Mutating a minibinder against a DUF3298 domain-containing protein

Our target is a DUF3298 domain-containing protein from the Erythrobacter/Porphyrobacter group: MRSIAALAMLGLIAAPAAAEETAQASRIWRGMLGDTAITACFFDEDARAGIYYIDAALAPIGLDPAGDAGPNVSRERGGSDEGGEAIWIFAPDADDRIQGEWQRGDQTLGFGLTAVPVPLAEYSSPCETEAFLGPLLAGGEITDKPARFEGTAYTERSYTGPKRAGVDDYNVATLALDPVRPGDGAINRALAAALPDGTAAHGAGQCAGWSMANGGTGLGYLEQAIVPILISPRWLSVRDSGSSYCGGAHPNHFTGFAVYDRDSGAEVDPAAWFTPGALAFYDWESEPGHPRAIAGLSDALGQALLAHWSGSNDLSECGTPDAIGGYSWQIGLTREGPVFVPQLPHVIFACTEEVVIPWKAARPFLSAEGRAVMDSLR

We start from this 63-residue minibinder: MRYLMVKLELKDKDGKIYTFFLNIPYYFGDDFDDDKFNKIAEYVIDLFDLDDFLVLRLRIEKL

Here is the predicted structure of the unmutated complex.
């Protein structure tokens, strides 16, 4: 690829007055709705766009600006609408207080909230903070269960989110090896990092915060599974796959592989298994200890992969030589050969197929290191 | 391998703003400086065929 993409065109149009108001959004709000204790946060304090929950219920309710009703009115989203639409009518600002009336049909309640300062990173929302999210994320459980892969014992480790509406949709499975090789402890620590820890700092907690802050309904979701596809004396190969909704118009899907050297505990770069020119790479260096990002396949390797492509999807364009050669690929290890999976956007994720190239067919493309891996599995 | 969560703000040729959420493989280590953010944006643009868009902002968290 010859084009230098204009990747650094981060156009910040200066709006000096907005920066000071954004800095005031470094707070959450606590107080009362009638006799009920609540906690709230605002993505936009001036527009009164935000979220609140009743402290005893921990079920988030959105606050959407009702510009047609005035700049001081917000409508509830995601709460009960029995008895009519619930609205918030904000009184004029006063220091570190938010006050006004909540109304639904003939029912009127007063609300009054006091600011609670929170640490806030640049471009973050107060709704993404531990102070707001922590109560919503607390109470998840990790369950360990014996499992076997091709006769080898290992431990399945599963996180399930708290049993409250909108948070029980966080499910993450990983594994732990019985530690018999020098690197197994490090591998187990790396695999455990996928498990949510019930905090806003973990990626699952950030997914929940992003979902609430960016037009999602409730806390979003995460379904992720890390499962073995090979356990040998030297190697662990895993599939890491899942689906998430962290905001926006549609969910996201992912599937990929990782390979670990059980002697060193390090993740392996599968690109090293192939002869020069079999794979194409992005024009930047990978970090040490991370696999290279594959930008494509040689014509010859693409043809070998296509010969093993099942083509079971309805999208006939998925399995053409041009498509195969141009995908970004991840490579894993199976007993039968290297396995390939394309990294695809949501719109064509149905094209995703895991393709094993058997060792006999892969051999012409193997480096000395790749042949050593093949021989270690015989 | 782990995944990154990416929040991406884009602008099309008509000036319309889009917010895009996705997951990408974790190729880039832990120290996210401006150079790594640009490489991640380049990867995302290529992977999702976004050449016609201007990238306004990119946020990253580990999944």

The binder's three strands lie against a target surface that includes helical Cys207 and Trp210 and strand residues Asp240 and Phe254. Its helix and a neighbouring loop reach the target's Tyr282, Trp284 and Gln343. Nothing here has been assayed: the structures and all effects on binding are a model's predictions. Each step mutates the best binder so far, the parent sequence, and is compared with it.

Step 1. We begin with Lys7Arg/Leu63Ala. Lys7, on the first strand, rests on target Trp210 and hydrogen-bonds to Asn214, while the terminal Leu63 touches target Leu222 and Phe254. The pair is predicted to weaken binding greatly, and we discard it. The model cannot place this binder reliably, so we have no new contacts to read. Alanine may leave a hydrophobic patch uncovered, or arginine may fit poorly.

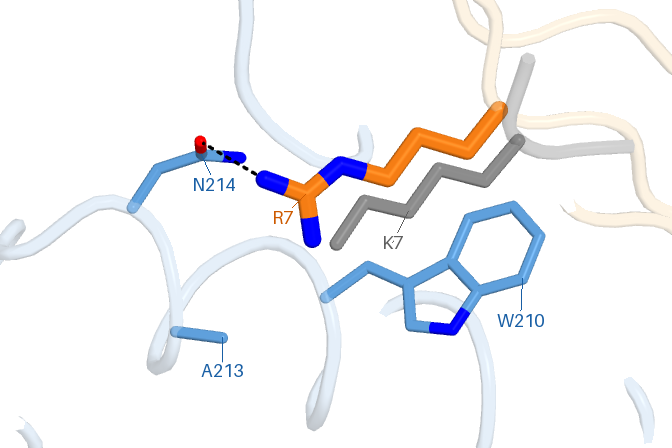
Lys7Arg beside target Trp210 and Asn214, with the old side chain gray, the new one orange and the target's residues blue. Only one of the repeated predictions is pictured each time, with dashes for its possible hydrogen bonds; the description keeps to bonds found in a majority of the models.

Step 2. Next comes Met5Leu/Phe48Glu. Met5, on the first strand, lies against target Gly203, Gln206, Cys207 and Trp210; Phe48, in the helix, meets target Pro345. Predicted binding is essentially unchanged, so the parent sequence stays. The pose shifts, Leu5 exchanges Gln206 for Cys246, and Glu48 keeps Pro345 while hydrogen-bonding to the backbone of target His346. Both mutations could be neutral, or their effects could cancel.

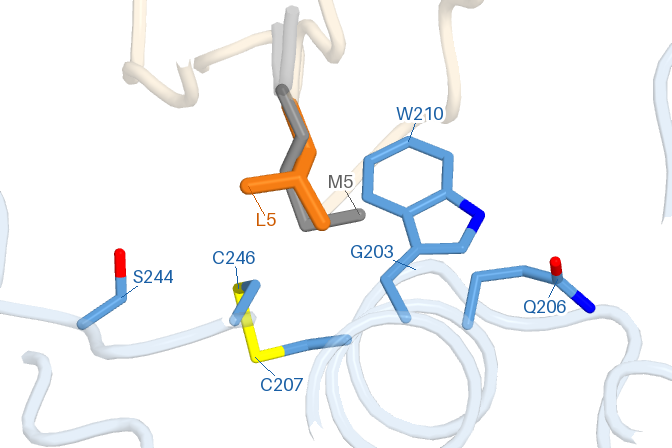
Met5Leu among target Gly203, Gln206, Cys207, Trp210 and Cys246.

Step 3. Now take Tyr3Trp/Met5Leu. Met5 sits by target Trp210 as before. Tyr3, on the same strand, contacts target Asp240 and Phe254 and hydrogen-bonds to Gln343 and the backbone of Thr255 and Gly256. This design is expected to be a stronger binder and becomes the parent sequence. Trp3 gives up those hydrogen bonds for one to Asp240, and spreads across Asp240, Phe254, Thr255 and Gly256. Leu5 again reaches Cys246. An indole offers both a broad face and a hydrogen-bond donor, which plausibly suits this spot, though leucine may share the credit.

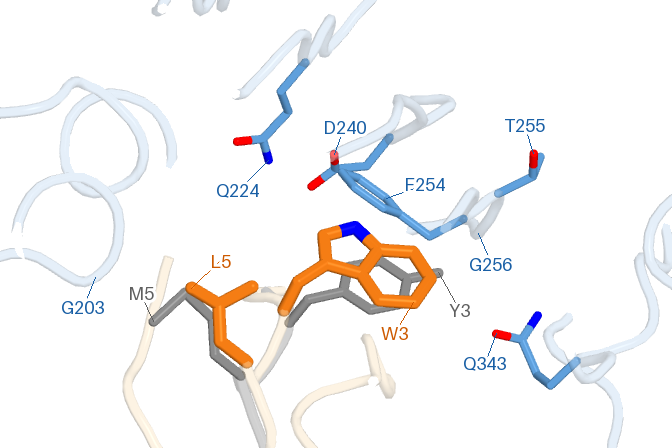
Tyr3Trp/Met5Leu with target Gly203, Asp240, Phe254, Thr255 and Gly256.

Step 4. In Leu47Lys/Glu61Asp, we change a helix residue touching target Gln343 and a third-strand residue touching target Gln206 and Trp210. These mutations are predicted to weaken binding and are dropped. Lys47 moves to target Tyr282 and Ser328, with a hydrogen bond to the Gly326 backbone. Asp61 keeps only Gln206. Aspartate is probably too short to reach Trp210, and burying part of a charged lysine could also cost something.

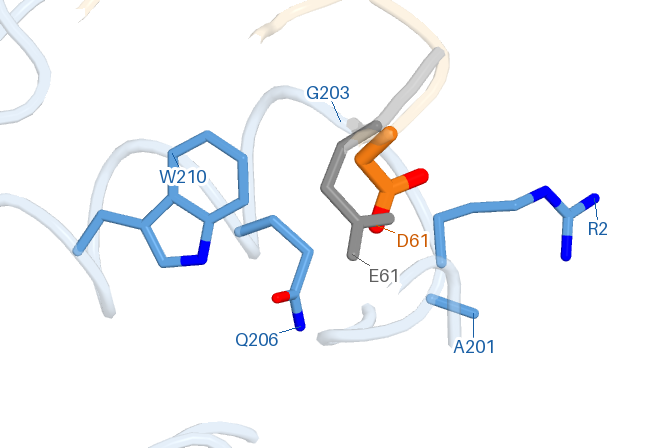
Glu61Asp near target Gln206 and Trp210.

Step 5. Consider Val6Lys/Phe28Tyr. Val6, on the first strand, only grazes target Trp210, and Phe28, in the loop before the helix, leans on target Trp284. We expect a much weaker binder and keep the parent sequence. No trustworthy pose emerges, so contacts cannot explain the result. One possibility is that lysine disturbs the binder's own hydrophobic packing.

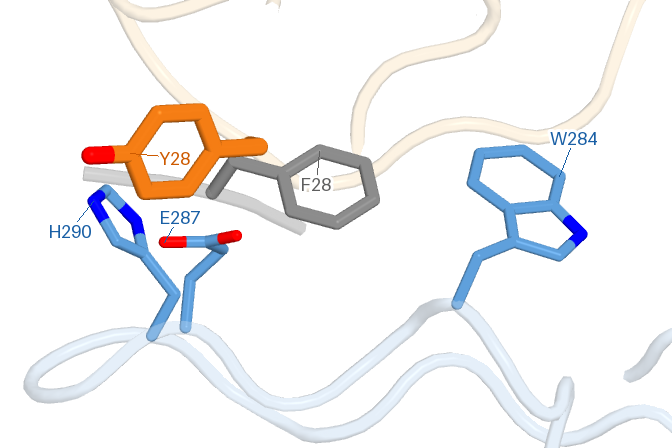
Phe28Tyr near target Trp284, Glu287 and His290.

Step 6. Phe20Leu/Asp30Gly alters a second-strand residue and a loop residue, neither in steady contact with the target. The pair is predicted to strengthen binding, and we carry both forward. The new residues also lack steady contacts, but their neighbours gain some: Phe28 reaches target Glu287, and the Gly29 backbone hydrogen-bonds to target Glu287 and His290. Glycine may let the loop settle while removing a negative charge near Glu287. We cannot separate that from any effect of Leu20.

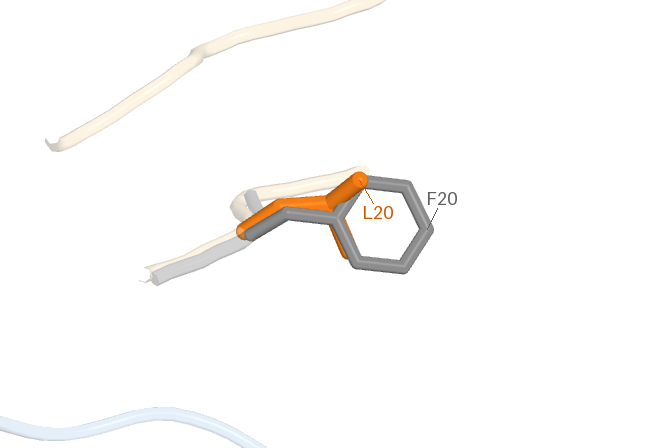
Phe20Leu, with no target residue near enough to draw.

Step 7. We turn to Phe48Glu/Lys62Asn. Phe48 rests on target Pro345, and Lys62, on the third strand, makes a backbone-to-backbone hydrogen bond with target Gly203. The result is expected to be a weaker binder, so neither mutation stays. Glu48 again contacts Pro345 and His346, but Asn62 scarcely meets Gly203, and in the shifted pose the loop loses contacts with Glu287. Since Glu48 was tolerated in step 2, Asn62 is a suspect, although the background differs.

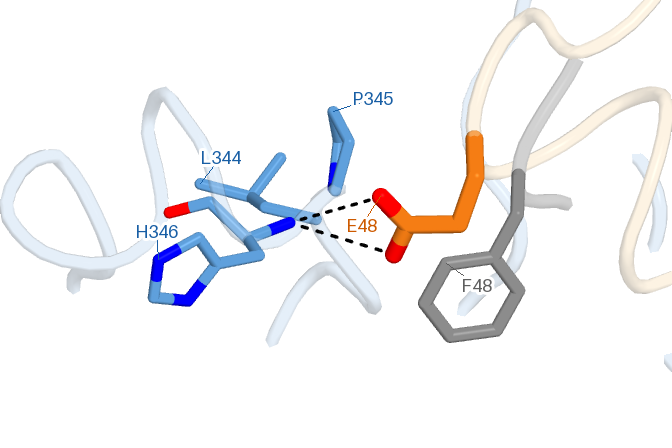
Phe48Glu beside target Leu344, Pro345 and His346.

Step 8. With Tyr27Trp/Leu47Tyr, we replace a loop residue lying against target Trp284, Arg292 and Ala293, along with the leucine on target Gln343. Binding is predicted to weaken sharply, and the parent sequence stands. Tyr47 hydrogen-bonds to the backbone of target Ser328 and Gln343, but Trp27 loses Arg292, and Phe28 and Gly29 lose their recently gained contacts. The larger rings may crowd this part of the interface.

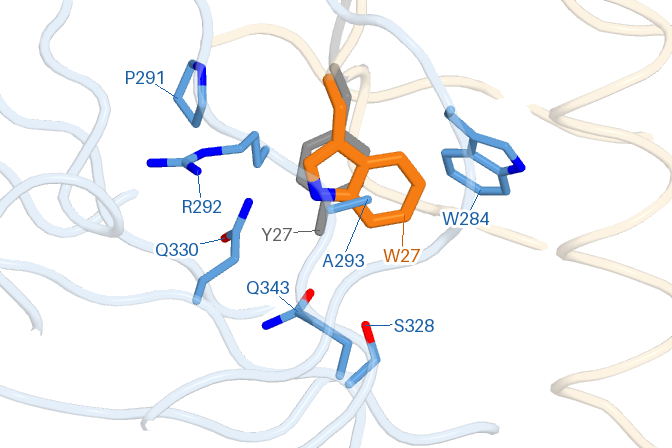
Tyr27Trp near target Trp284, Arg292 and Ala293.

Step 9. Here we have Met1Lys/Val6Leu. The Met1 backbone hydrogen-bonds to target Tyr260 and Glu267, while Val6 brushes target Trp210. This combination is predicted to weaken binding, and we set it aside. The pose shifts: Lys1 goes to target Ala193 and His202, and binder Arg2 leaves Ala193 for a salt bridge with target Asp240. Leu6 remains marginal. The rearranged terminus apparently does not make up for what it gives away.

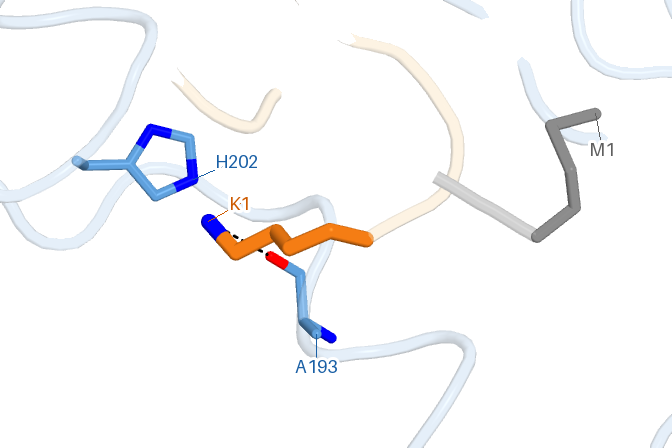
Met1Lys with target Ala193 and His202, the old binder overlaid on the new pose.

Step 10. Val6Tyr/Phe28Ile changes the valine skimming target Trp210 and the loop ring contacting target Trp284 and Glu287. A much weaker binder is expected, so we keep neither. Tyr6 still hardly touches Trp210, and Ile28 trades both partners for target Ala293. As the pose shifts, binder Phe21 loses its backbone hydrogen bond to target Asn252. Isoleucine may be a poor substitute for a flat ring, or Tyr6 may distort the sheet.

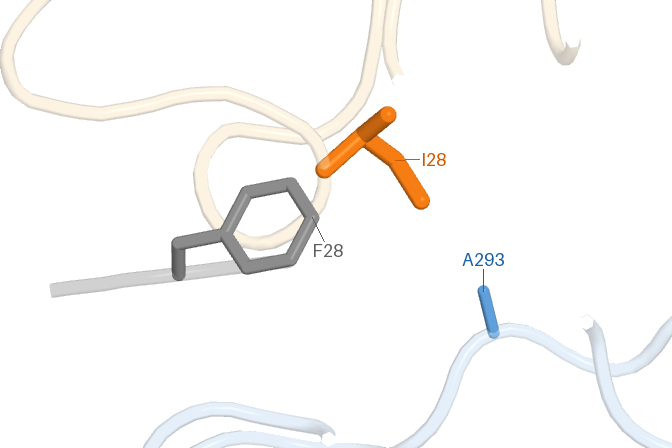
Phe28Ile with target Ala293, the old binder overlaid on the new pose.

Step 11. Now for Leu5Lys/Lys7Ile. Both original residues touch target Trp210, and Leu5 also meets Cys207 and Cys246. The mutations are predicted to weaken binding substantially and are discarded. Ile7 contacts Trp210 and Asn214, while Lys5 contacts Gly203 and Trp210 but leaves both cysteines. The pose moves, and Phe21 again loses Asn252. A charge is probably unwelcome where methionine and leucine fit, though Ile7 may contribute.

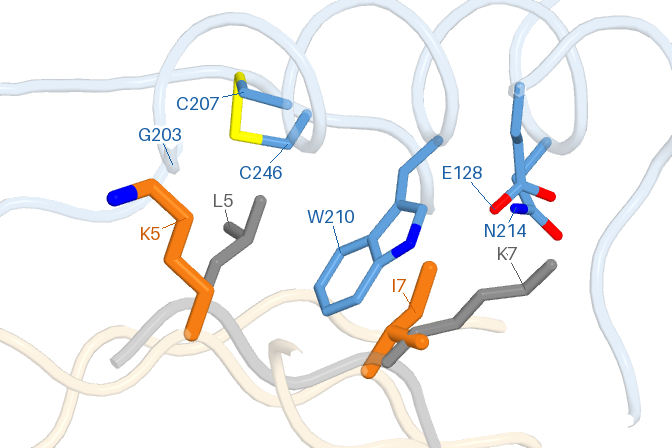
Leu5Lys/Lys7Ile around target Cys207, Trp210, Asn214 and Cys246.

Step 12. Take Phe21Tyr/Phe28Val. Phe21, on the second strand, nestles against target Trp210, Asn214 and Cys246 through Gly248, with its backbone bonded to Asn252. Phe28 contacts target Trp284 and Glu287. We expect a far weaker binder, and the parent sequence remains. Tyr21 keeps every partner but Asn214, whereas Val28 loses Trp284 and barely reaches Glu287. The Gly29 hydrogen bonds also disappear. Losing the loop's ring seems the likelier cause, but the added hydroxyl is not cleared.

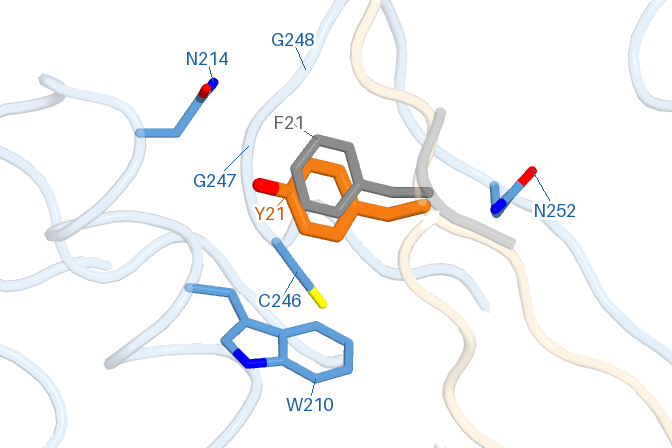
Phe21Tyr against target Trp210, Asn214, Cys246, Gly247, Gly248 and Asn252.

Step 13. Phe28Trp/Phe48Trp enlarges the rings that meet target Trp284 and Glu287 in one place and Pro345 in another. Predicted binding stays about level, and the parent sequence is retained. Trp28 holds Trp284 but not Glu287, and Trp48 holds Pro345. The Gly29 hydrogen bonds vanish here too, so their loss alone is unlikely to explain steps 8 and 12.

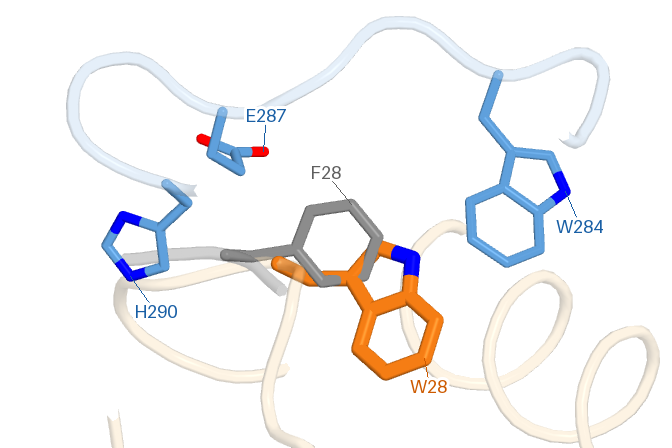
Phe28Trp near target Trp284, Glu287 and His290.

The best design comes from step 6 and carries Tyr3Trp/Met5Leu/Phe20Leu/Asp30Gly. Its interface is modelled with confidence, and it is expected to be a much stronger binder than the starting design: MRWLLVKLELKDKDGKIYTLFLNIPYYFGGDFDDDKFNKIAEYVIDLFDLDDFLVLRLRIEKL

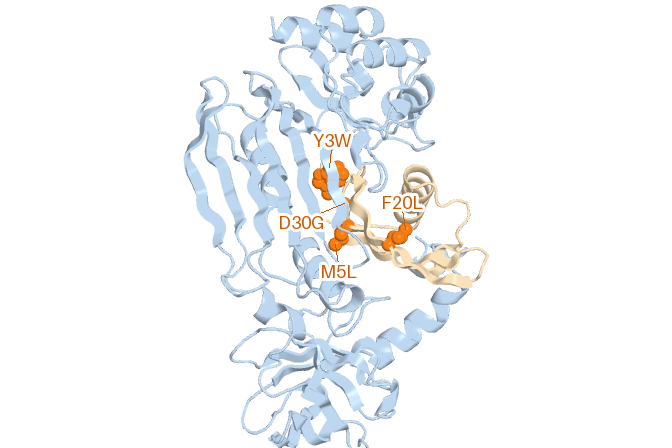
The whole final complex, with the target pale blue, the binder pale orange and side chains that differ from the start as orange spheres.

So what does this target want? Since mutations came in pairs, single positions remain inferences. The predictions favor tryptophan at binder position 3, over target Asp240 and Phe254, and hydrophobic Leu5 and Phe21 around target Trp210. The long side chains of binder Lys7, Arg59 and Glu61 also cover that ring, with Arg59 forming a salt bridge to target Glu128. Near target Trp284, the predictions favor Tyr27 and phenylalanine or tryptophan at 28, with glycine at 30 alongside Leu20. Position 48 appears more tolerant.

They disfavor designs that put a charge at 5, place an aliphatic residue at 28, shorten 61 or 63, or replace Met1, Val6, Leu47 or Lys62 as tried here. New hydrogen bonds are no guarantee of a predicted gain, especially when they displace existing packing.